Designing a minibinder for an alginate export domain-containing protein

The target is an alginate export domain-containing protein from Gammaproteobacteria, and the sequence used here may be just one domain of it.

Target sequence: MSAYGFINTALQAGFIFTHFENRHEIDIDLLYQPGQNNRPDSGRYDLSWQYRLLPDQRPDWGIVAETFAVMEFNGRWQQGKTVTQQITVGLQWIHPKLVIEGGIVQDINRNHDWSYLLSTRFHF

The site consists mostly of beta strands. The 63-residue binder pairs its first strand with the target stretch N8 to T18 and its second with W114 to F124, while its two helices lie against the target's side chains. Plausible as they may look, all structures and binding effects here are computed, not measured.

Starting design, our first lead: VEVVFYPRVVDEEEVEAEEELEEEGALAFLSRLRRYLLRELAAAARGGPPPRKYLDFFLLIKV

Structure prediction before any mutation:
């Protein structure tokens, strides 16, 4: 750990709150990045709600894929700039090795644009 | 109920790349990354395996 490493790095601090209840999962994610060099202070938030659609009953053993409905509010704040806010609604298919997500993203406080989202994640 | 505090040290080039993705509408994608890491960390705290390596693919189509 050298003094030069600190000069070229950014510090972030974040807080994630997760609550599980039956088929529901609620996540709140907060992130703050204090300004450094020529960057202003910034932060973001994510409020996520997920509901397990399938399976109806989780098995006691074995690997099972699960399907969730998702609704999120996502936002980014930067000092001196307009706040960016989006709403995402979609579906996730989650297997231990592979996650597939698709949905609609709506900008709500800028251009009011909307987008289709498709993403995948592979774990190994 | 789980609560995680995570300090992070990142390179400034990585921060710029994340900011560009956020402006292109990838906010939901980044939130998913944090949630999956949190879930793996919680599982590790309960005796599960350490966080896994991963590869992501992302497609956003503006209308």
């Amino acid at each position: 750990m050298s003094a030069y490493g600190f000069i070229n790095t950014a510090l972030q601090a974040g807080f994630i709150f997760t609550h599980f209840e039956n088929r529901h999962e609620i996540d709140i994610d907060l992130l703050y990045q204090p300004g450094q060099n020529n960057r202003p202070d910034s932060g973001r938030y994510d409020l996520s709600w997920q509901y397990r659609l399938l399976p109806d009953q989780r098995p006691d053993w074995g690997i099972v894929a699960e399907t969730f409905a998702v609704m999120e509010f996502n936002g980014r704040w930067q000092q001196g700039k307009t706040v960016t806010q989006q709403i995402t609604v979609g579906l996730q298919w989650i297997h231990p090795k592979l996650v597939i997500e698709g949905g609609i993203v709506q900008d709500i406080n800028r251009n009011h644009d909307w987008s289709y989202l498709l993403s995948t994640r592979f774990h190994f | 109920v789980e609560v995680v505090f995570y300090p992070r040290v990142v390179d400034e080039e990585e921060v710029e790349a994340e900011e560009e993705l956020e402006e292109e509408g990838a906010l939901a994608f980044l939130s998913r990354l944090r949630r999956y890491l949190l879930r793996e960390l919680a599982a590790a705290a309960r005796g599960g395996p350490p966080p896994r390596k991963y590869l992501d693919f992302f497609l956003l189509i503006k209308v």

Substitutions are always in the binder, and each design is compared with the current lead.

Q: Do D to F at position 11 and R to M at position 32 compromise recognition of the target?

A: No, predicted recognition is essentially unaffected, and the lead stays. Position 11, in the first strand, only grazes target N8 and T9 either way. In the second helix, methionine still rests against target E101 but cannot keep arginine's salt bridge. That bridge may be dispensable, or offset by a new hydrogen bond from binder Y36 to target Q92.

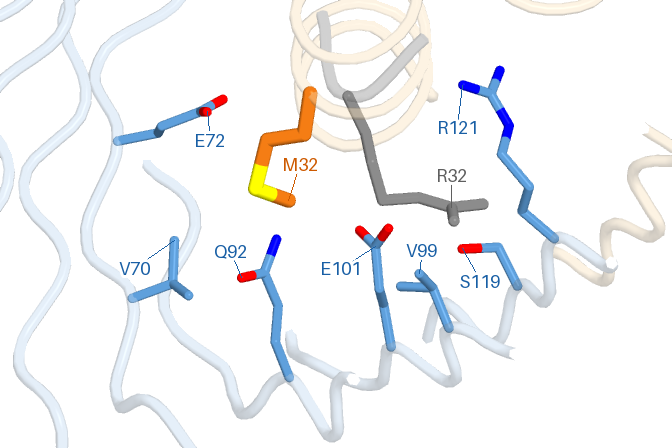
R to M at position 32 near target E72, Q92 and E101, with the old side chain gray, the new one orange and target residues blue. Only one of the repeated predictions is pictured each time, with dashes for its possible hydrogen bonds; a bond that most other predictions lack is treated as absent in the text.

Q: What is the binding outcome of Y to L at position 6 with E to S at position 12?

A: Predicted binding is about unchanged, so neither is kept. Leucine preserves strand pairing with target G14 but loses tyrosine's packing on G14, F15, I16 and L31 and its hydrogen bond to D29. Serine, in the first helix, trades a hydrogen bond to target N37 for bonds to the backbone of N8 and T9, which may compensate.

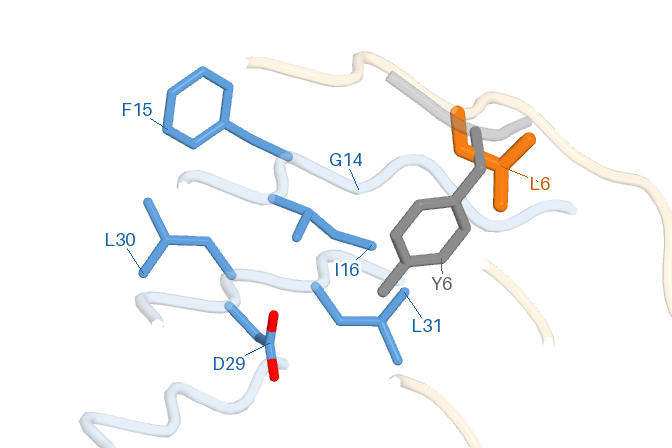
Y to L at position 6, with target F15, I16, D29 and L31.

Q: Would swapping the lead for a design with R to M at position 39 and L to Q at position 59 improve matters?

A: No, it is a lateral change in the predictions, and the lead stays. Methionine in the second helix gives up a salt bridge to target E25, while binder E12 replaces E19 as a salt-bridge partner of target R39. Position 59 pairs with target L118 through its backbone, which glutamine can do as well as leucine.

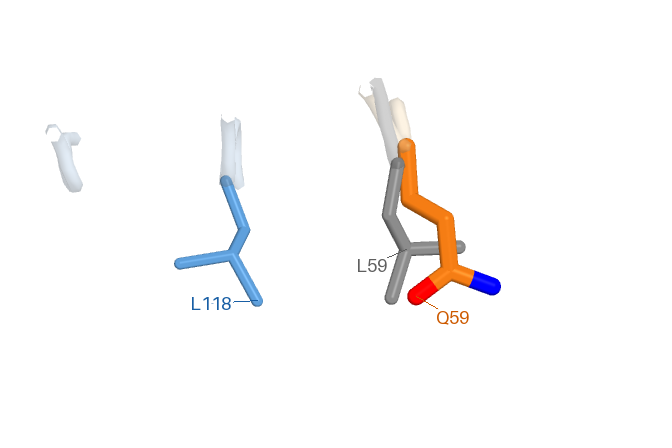
L to Q at position 59, with target L118.

Q: If we keep only improvements, do Y to R at position 6, R to E at position 35 and E to D at position 40 together qualify?

A: They do not; predicted binding goes down, and the binder cannot be placed reliably. Binder R35 had salt bridges to target D27 and E72, which glutamate would probably repel. Position 6 also puts a charge beside hydrophobic residues, so the blame is uncertain. Binder E40 had only brushed target H123.

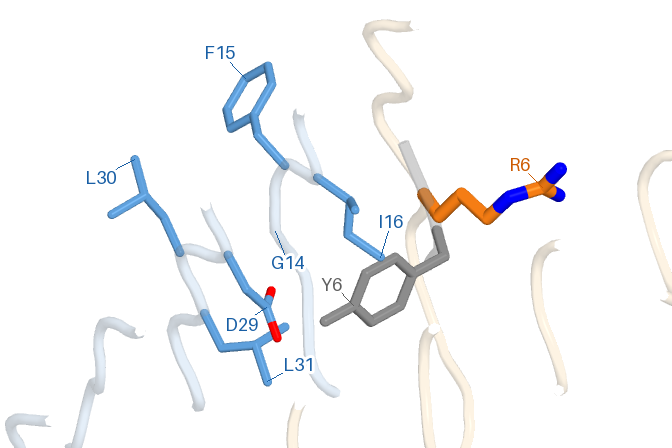
Y to R at position 6, with target F15, I16, D29 and L31.

Q: Suppose we introduce Y to F at position 6, Y to W at position 36 and L to I at position 38. What happens to binding?

A: Predicted binding increases, and this becomes the current lead. Phenylalanine keeps tyrosine's packing without the hydrogen bond to target D29, and isoleucine meets target I16 as leucine did. In the second helix, tryptophan's larger ring settles against target V99, R121 and H123, where tyrosine made only glancing contact. That is a plausible source of the gain, though it is not isolated.

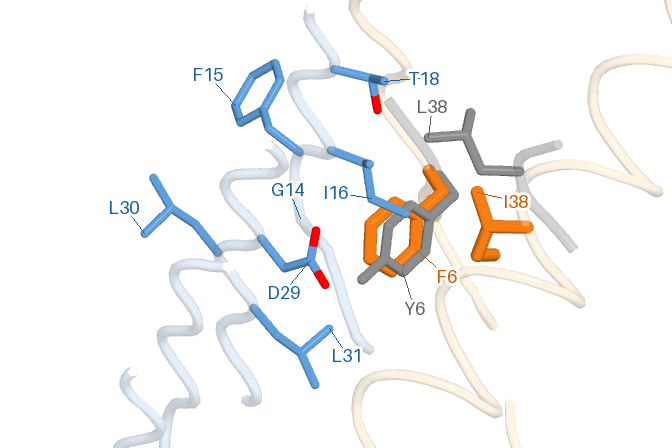
Y to F at position 6 and L to I at position 38, with target F15, I16 and L31.

Q: Does a design with A to Q at position 28 and E to T at position 40 gain or lose affinity?

A: It loses predicted affinity and has no dependable binding mode, so the lead stays. Alanine in the second helix sat against target T88, where glutamine may be too bulky. Position 40 had little contact, but its substitution could also contribute.

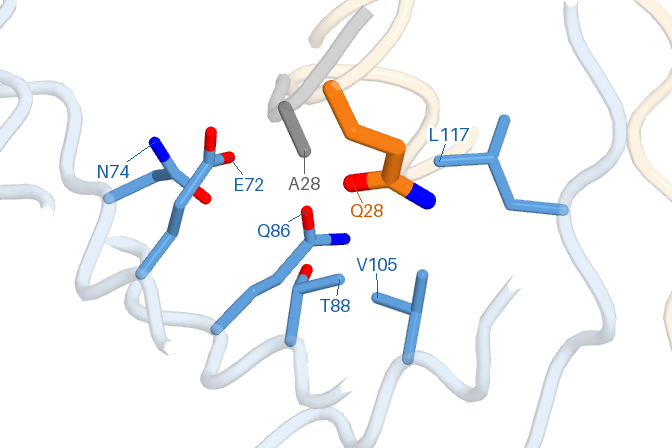
A to Q at position 28, with target N74, Q86 and T88.

Q: Do E to K at position 23 and R to M at position 52 compromise recognition?

A: Yes, predicted recognition is severely compromised, leaving the binder's position uncertain and the lead in place. The loop residue R52 hydrogen-bonded to target H123 and the backbone of P96, which methionine cannot reproduce. E23 had no stable contact, but lysine adds positive charge next to binder E22, the partner of target R44 and R76. Either could hurt.

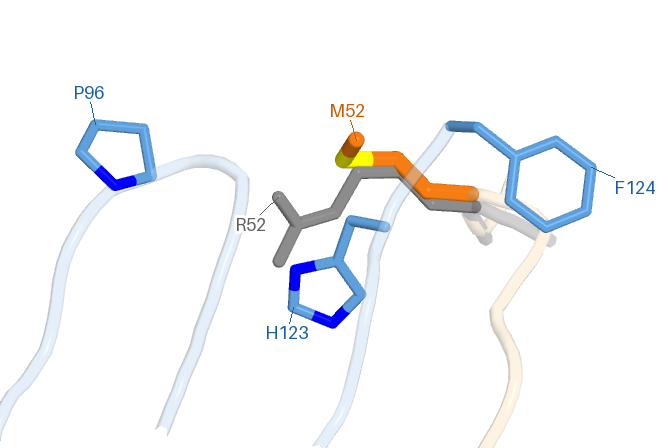
R to M at position 52, with target P96, H123 and F124.

Q: How would you characterise L to N at position 33 with V to Q at position 63?

A: Predicted binding improves, and both enter the lead. Leucine in the second helix hardly reached target R121, whereas asparagine hydrogen-bonds to it, a natural role for an amide. The terminal glutamine keeps valine's backbone bond to target W114 and its packing on W114 and Y116. The new bond may explain the gain, but the substitutions come together.

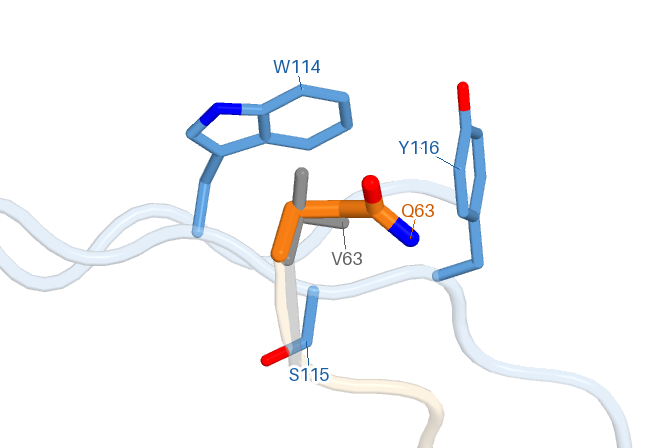
V to Q at position 63, with target W114, S115 and Y116.

Q: Would W to K at position 36 with Q to V at position 63 improve on the current lead?

A: No, it is a large predicted setback. Lysine loses tryptophan's packing on target V99 and R121 and brings a like charge near that arginine. Valine restores an earlier residue with the same contacts, so losing the ring seems the likelier cause.

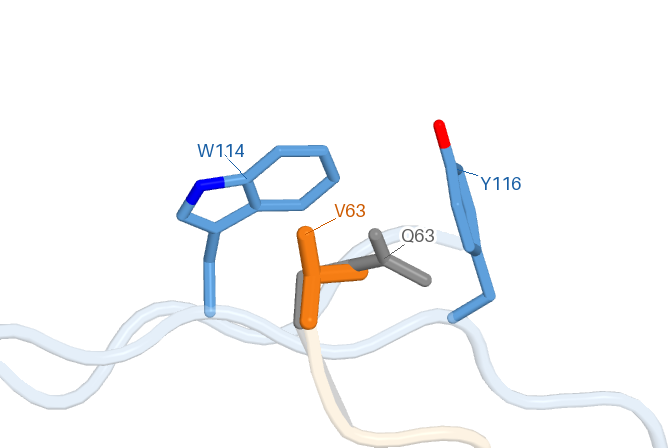
Q to V at position 63, with target W114 and Y116.

Q: Does G to P at position 25 qualify as an improvement?

A: It does not; predicted binding falls sharply, with no trustworthy arrangement of the complex. This glycine, in the loop between the helices, made a backbone hydrogen bond to target Q86. Proline is rigid and lacks a backbone NH, so it probably disrupts the loop's fit.

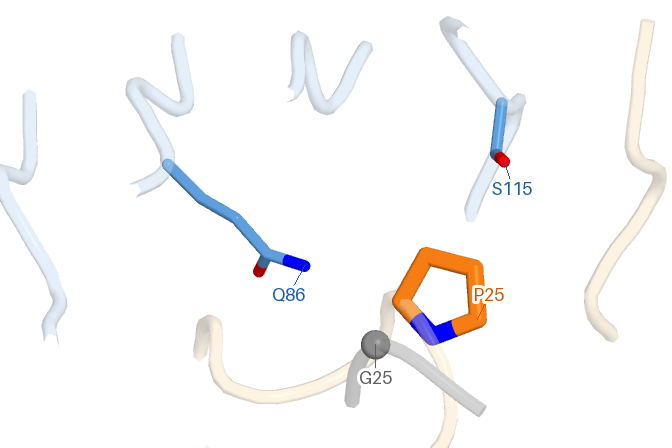
G to P at position 25, with target Q86 and S115.

Q: What happens if we introduce V to I at position 4 and L to F at position 27?

A: Predicted binding decreases greatly, and the lead stays. Isoleucine keeps the strand pairing with target I16. In the second helix, L27 nestled among target R44, N74, G75, R76 and Q86. Phenylalanine loses G75 and R76, and binder G25 loses its bond to Q86, suggesting that the ring fits poorly.

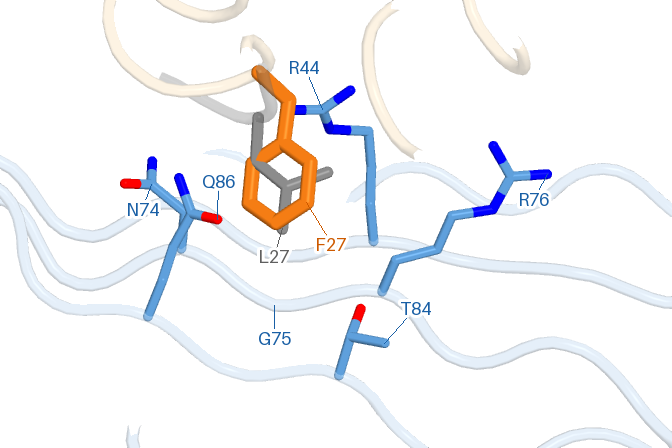
L to F at position 27, with target R44, N74, G75, R76 and Q86.

Q: Is affinity gained or lost with R to H at position 35 and W to L at position 36?

A: Much predicted affinity is lost, so neither is kept. Histidine replaces arginine's salt bridges to target D27 and D29 with hydrogen bonds, while leucine makes no lasting contact where tryptophan met V99 and R121. Both charge pairing and ring packing may matter.

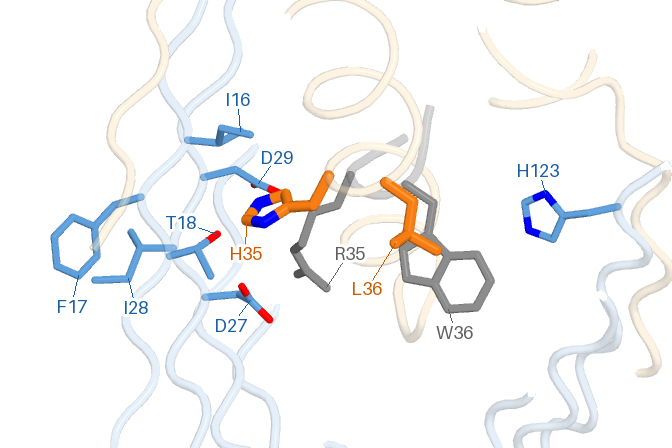
R to H at position 35 and W to L at position 36, with target I16, D27, D29 and H123.

Q: Is recognition compromised by L to F at position 27, R to K at position 39 and Q to V at position 63?

A: Yes, predicted recognition suffers, and the lead stays. Phenylalanine reaches target T84 but leaves R44, and binder G25 again loses its bond to Q86. Lysine keeps target T18 and D27 but misses E25, while valine's contacts match glutamine's. The recurring loop disturbance makes phenylalanine a suspect.

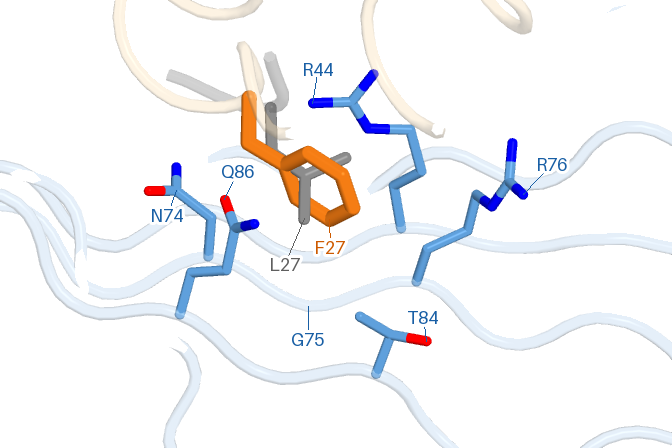
L to F at position 27, with target R44, N74, R76, T84 and Q86.

Q: What is the outcome of F to S at position 5 with D to T at position 56?

A: Predicted binding is impaired, so both are dropped. In the first strand, serine keeps target F15 but loses A13, and binder F6 loses contact with F15. In the second, threonine exchanges a salt bridge to target R121 for packing there and a hydrogen bond to T120's backbone. Reduced hydrophobic contact is one possible cause.

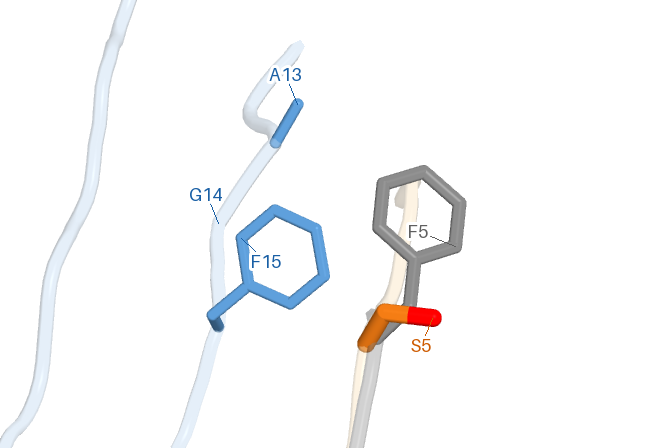
F to S at position 5, with target A13, G14 and F15.

Q: Would F to P at position 5 with L to F at position 27 give us a better lead?

A: No, the predicted setback is large, and no convincing complex emerges. Proline removes the aromatic ring that lay on target A13 and F15. However, F27 has already appeared in two poorer designs, so proline's own effect remains unclear.

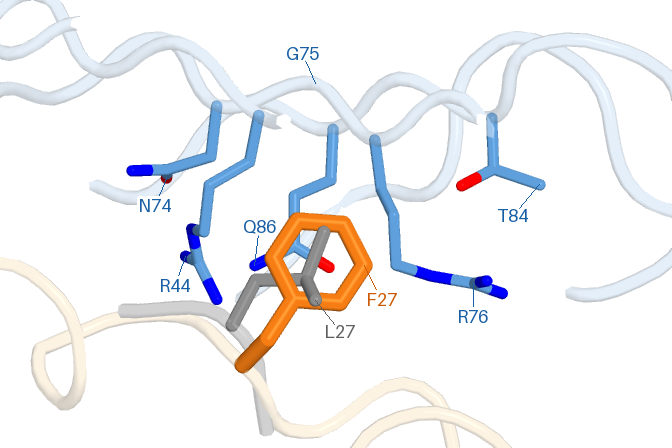
L to F at position 27, with target R44, N74, G75 and Q86.

Q: Does R to P at position 52 with Q to V at position 63 earn a place?

A: It does not; predicted binding goes down. Proline still touches target H123 but loses arginine's hydrogen bonds to it and to P96. Valine again preserves the terminal contacts. This supports a role for binder R52, although reverting position 63 may also cost something.

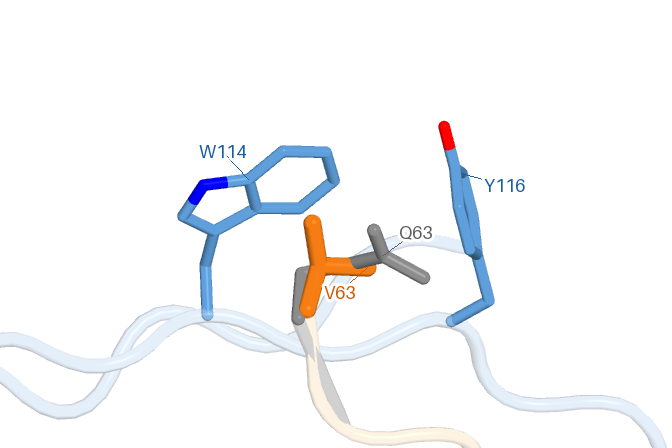
Q to V at position 63, with target W114 and Y116.

Q: What happens to binding with R to K at position 39 alone?

A: Predicted binding increases, and the lead takes lysine. It keeps the hydrogen bond to target T18 and the salt bridges to E25 and D27, and adds packing on T18. Binder R35 also regains target E72. The slimmer side chain may fit this acidic patch better, and the earlier loss with K39 probably came from its companions.

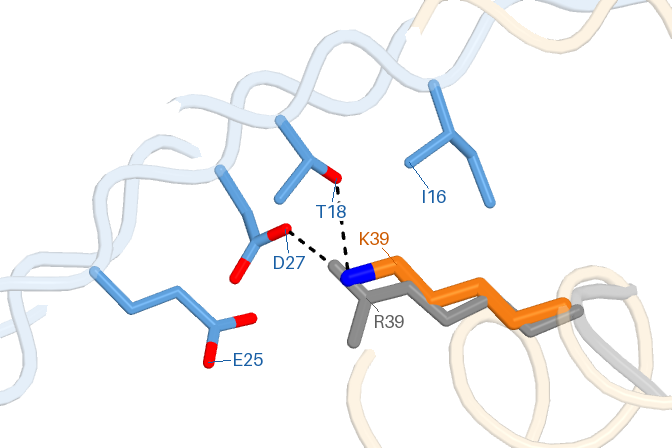
R to K at position 39, with target I16, T18, E25 and D27.

Q: Do P to A at position 7 and E to Q at position 18 gain or lose affinity?

A: They gain predicted affinity and join the lead. Glutamine in the first helix hydrogen-bonds to target Q12, which glutamate only skimmed. Position 7 has little contact either way, but alanine may relax the first strand. Some nearby packing is lost, and neither substitution can be credited alone.

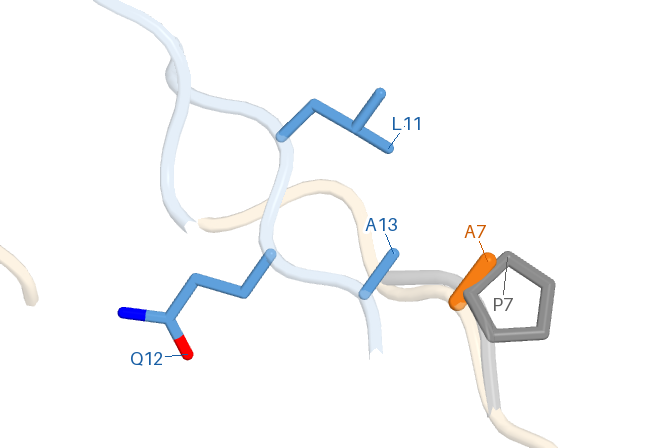
P to A at position 7, with target L11, Q12 and A13.

Q: Do F to P at position 5 and D to S at position 56 compromise recognition?

A: No, predicted recognition improves, and both are carried forward. Proline packs on target F15, and binder F6 regains I16. Serine gives up the salt bridge to target R121 but hydrogen-bonds to T120's backbone. Threonine made that bond in a poorer design, and binder R35 now loses salt bridges to target D27 and E72, so the contacts do not fully explain the gain.

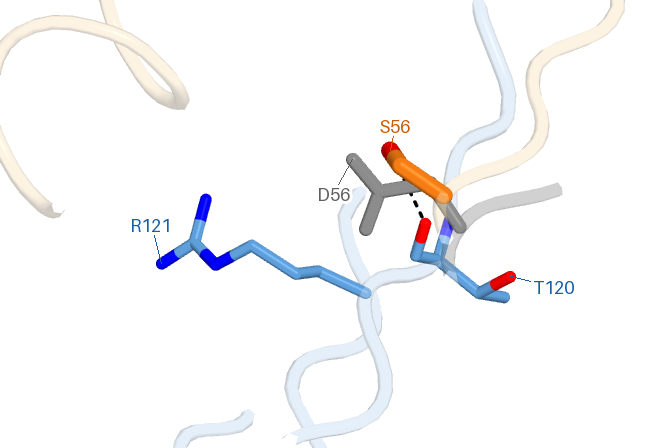
D to S at position 56, with target T120 and R121.

This last design is the best overall, predicted to bind far better than the start, with a confidently modelled interface.

Final design: VEVVPFARVVDEEEVEAQEELEEEGALAFLSRNRRWLIKELAAAARGGPPPRKYLSFFLLIKQ

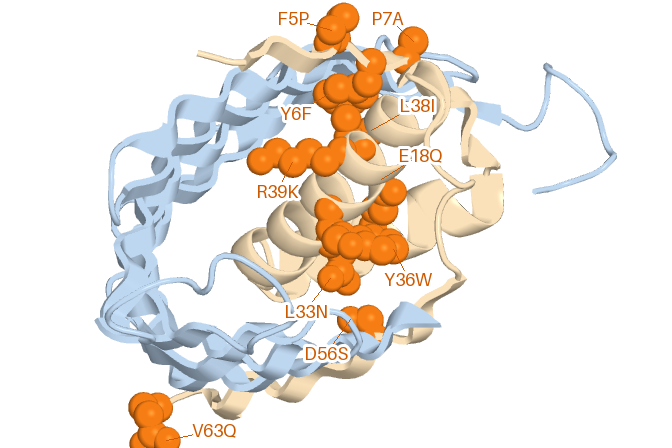
The final complex, with the target pale blue, the binder pale orange and side chains that differ from the start as orange spheres.

What does this target want? The predictions favor a binder that pairs backbone with both target stretches and fills the space between with a helix. On that helix they favor leucine at 27, small alanine at 28, asparagine at 33 and tryptophan at 36 beside target R121, and arginine at 35 and lysine at 39 facing the acidic patch. The loops appear to suit glycine at 25 and hydrogen-bonding arginine at 52.

Elsewhere, the best model has phenylalanine at 6 on the hydrophobic patch around target I16, glutamine at 18 against target Q12, and P5, A7, I38, S56 and Q63, all of which arrived in combinations. The predictions argue against proline at 25 and, less directly, against phenylalanine at 27, extra bulk at 28, losing arginine at 35 or 52, and lysine or leucine at 36.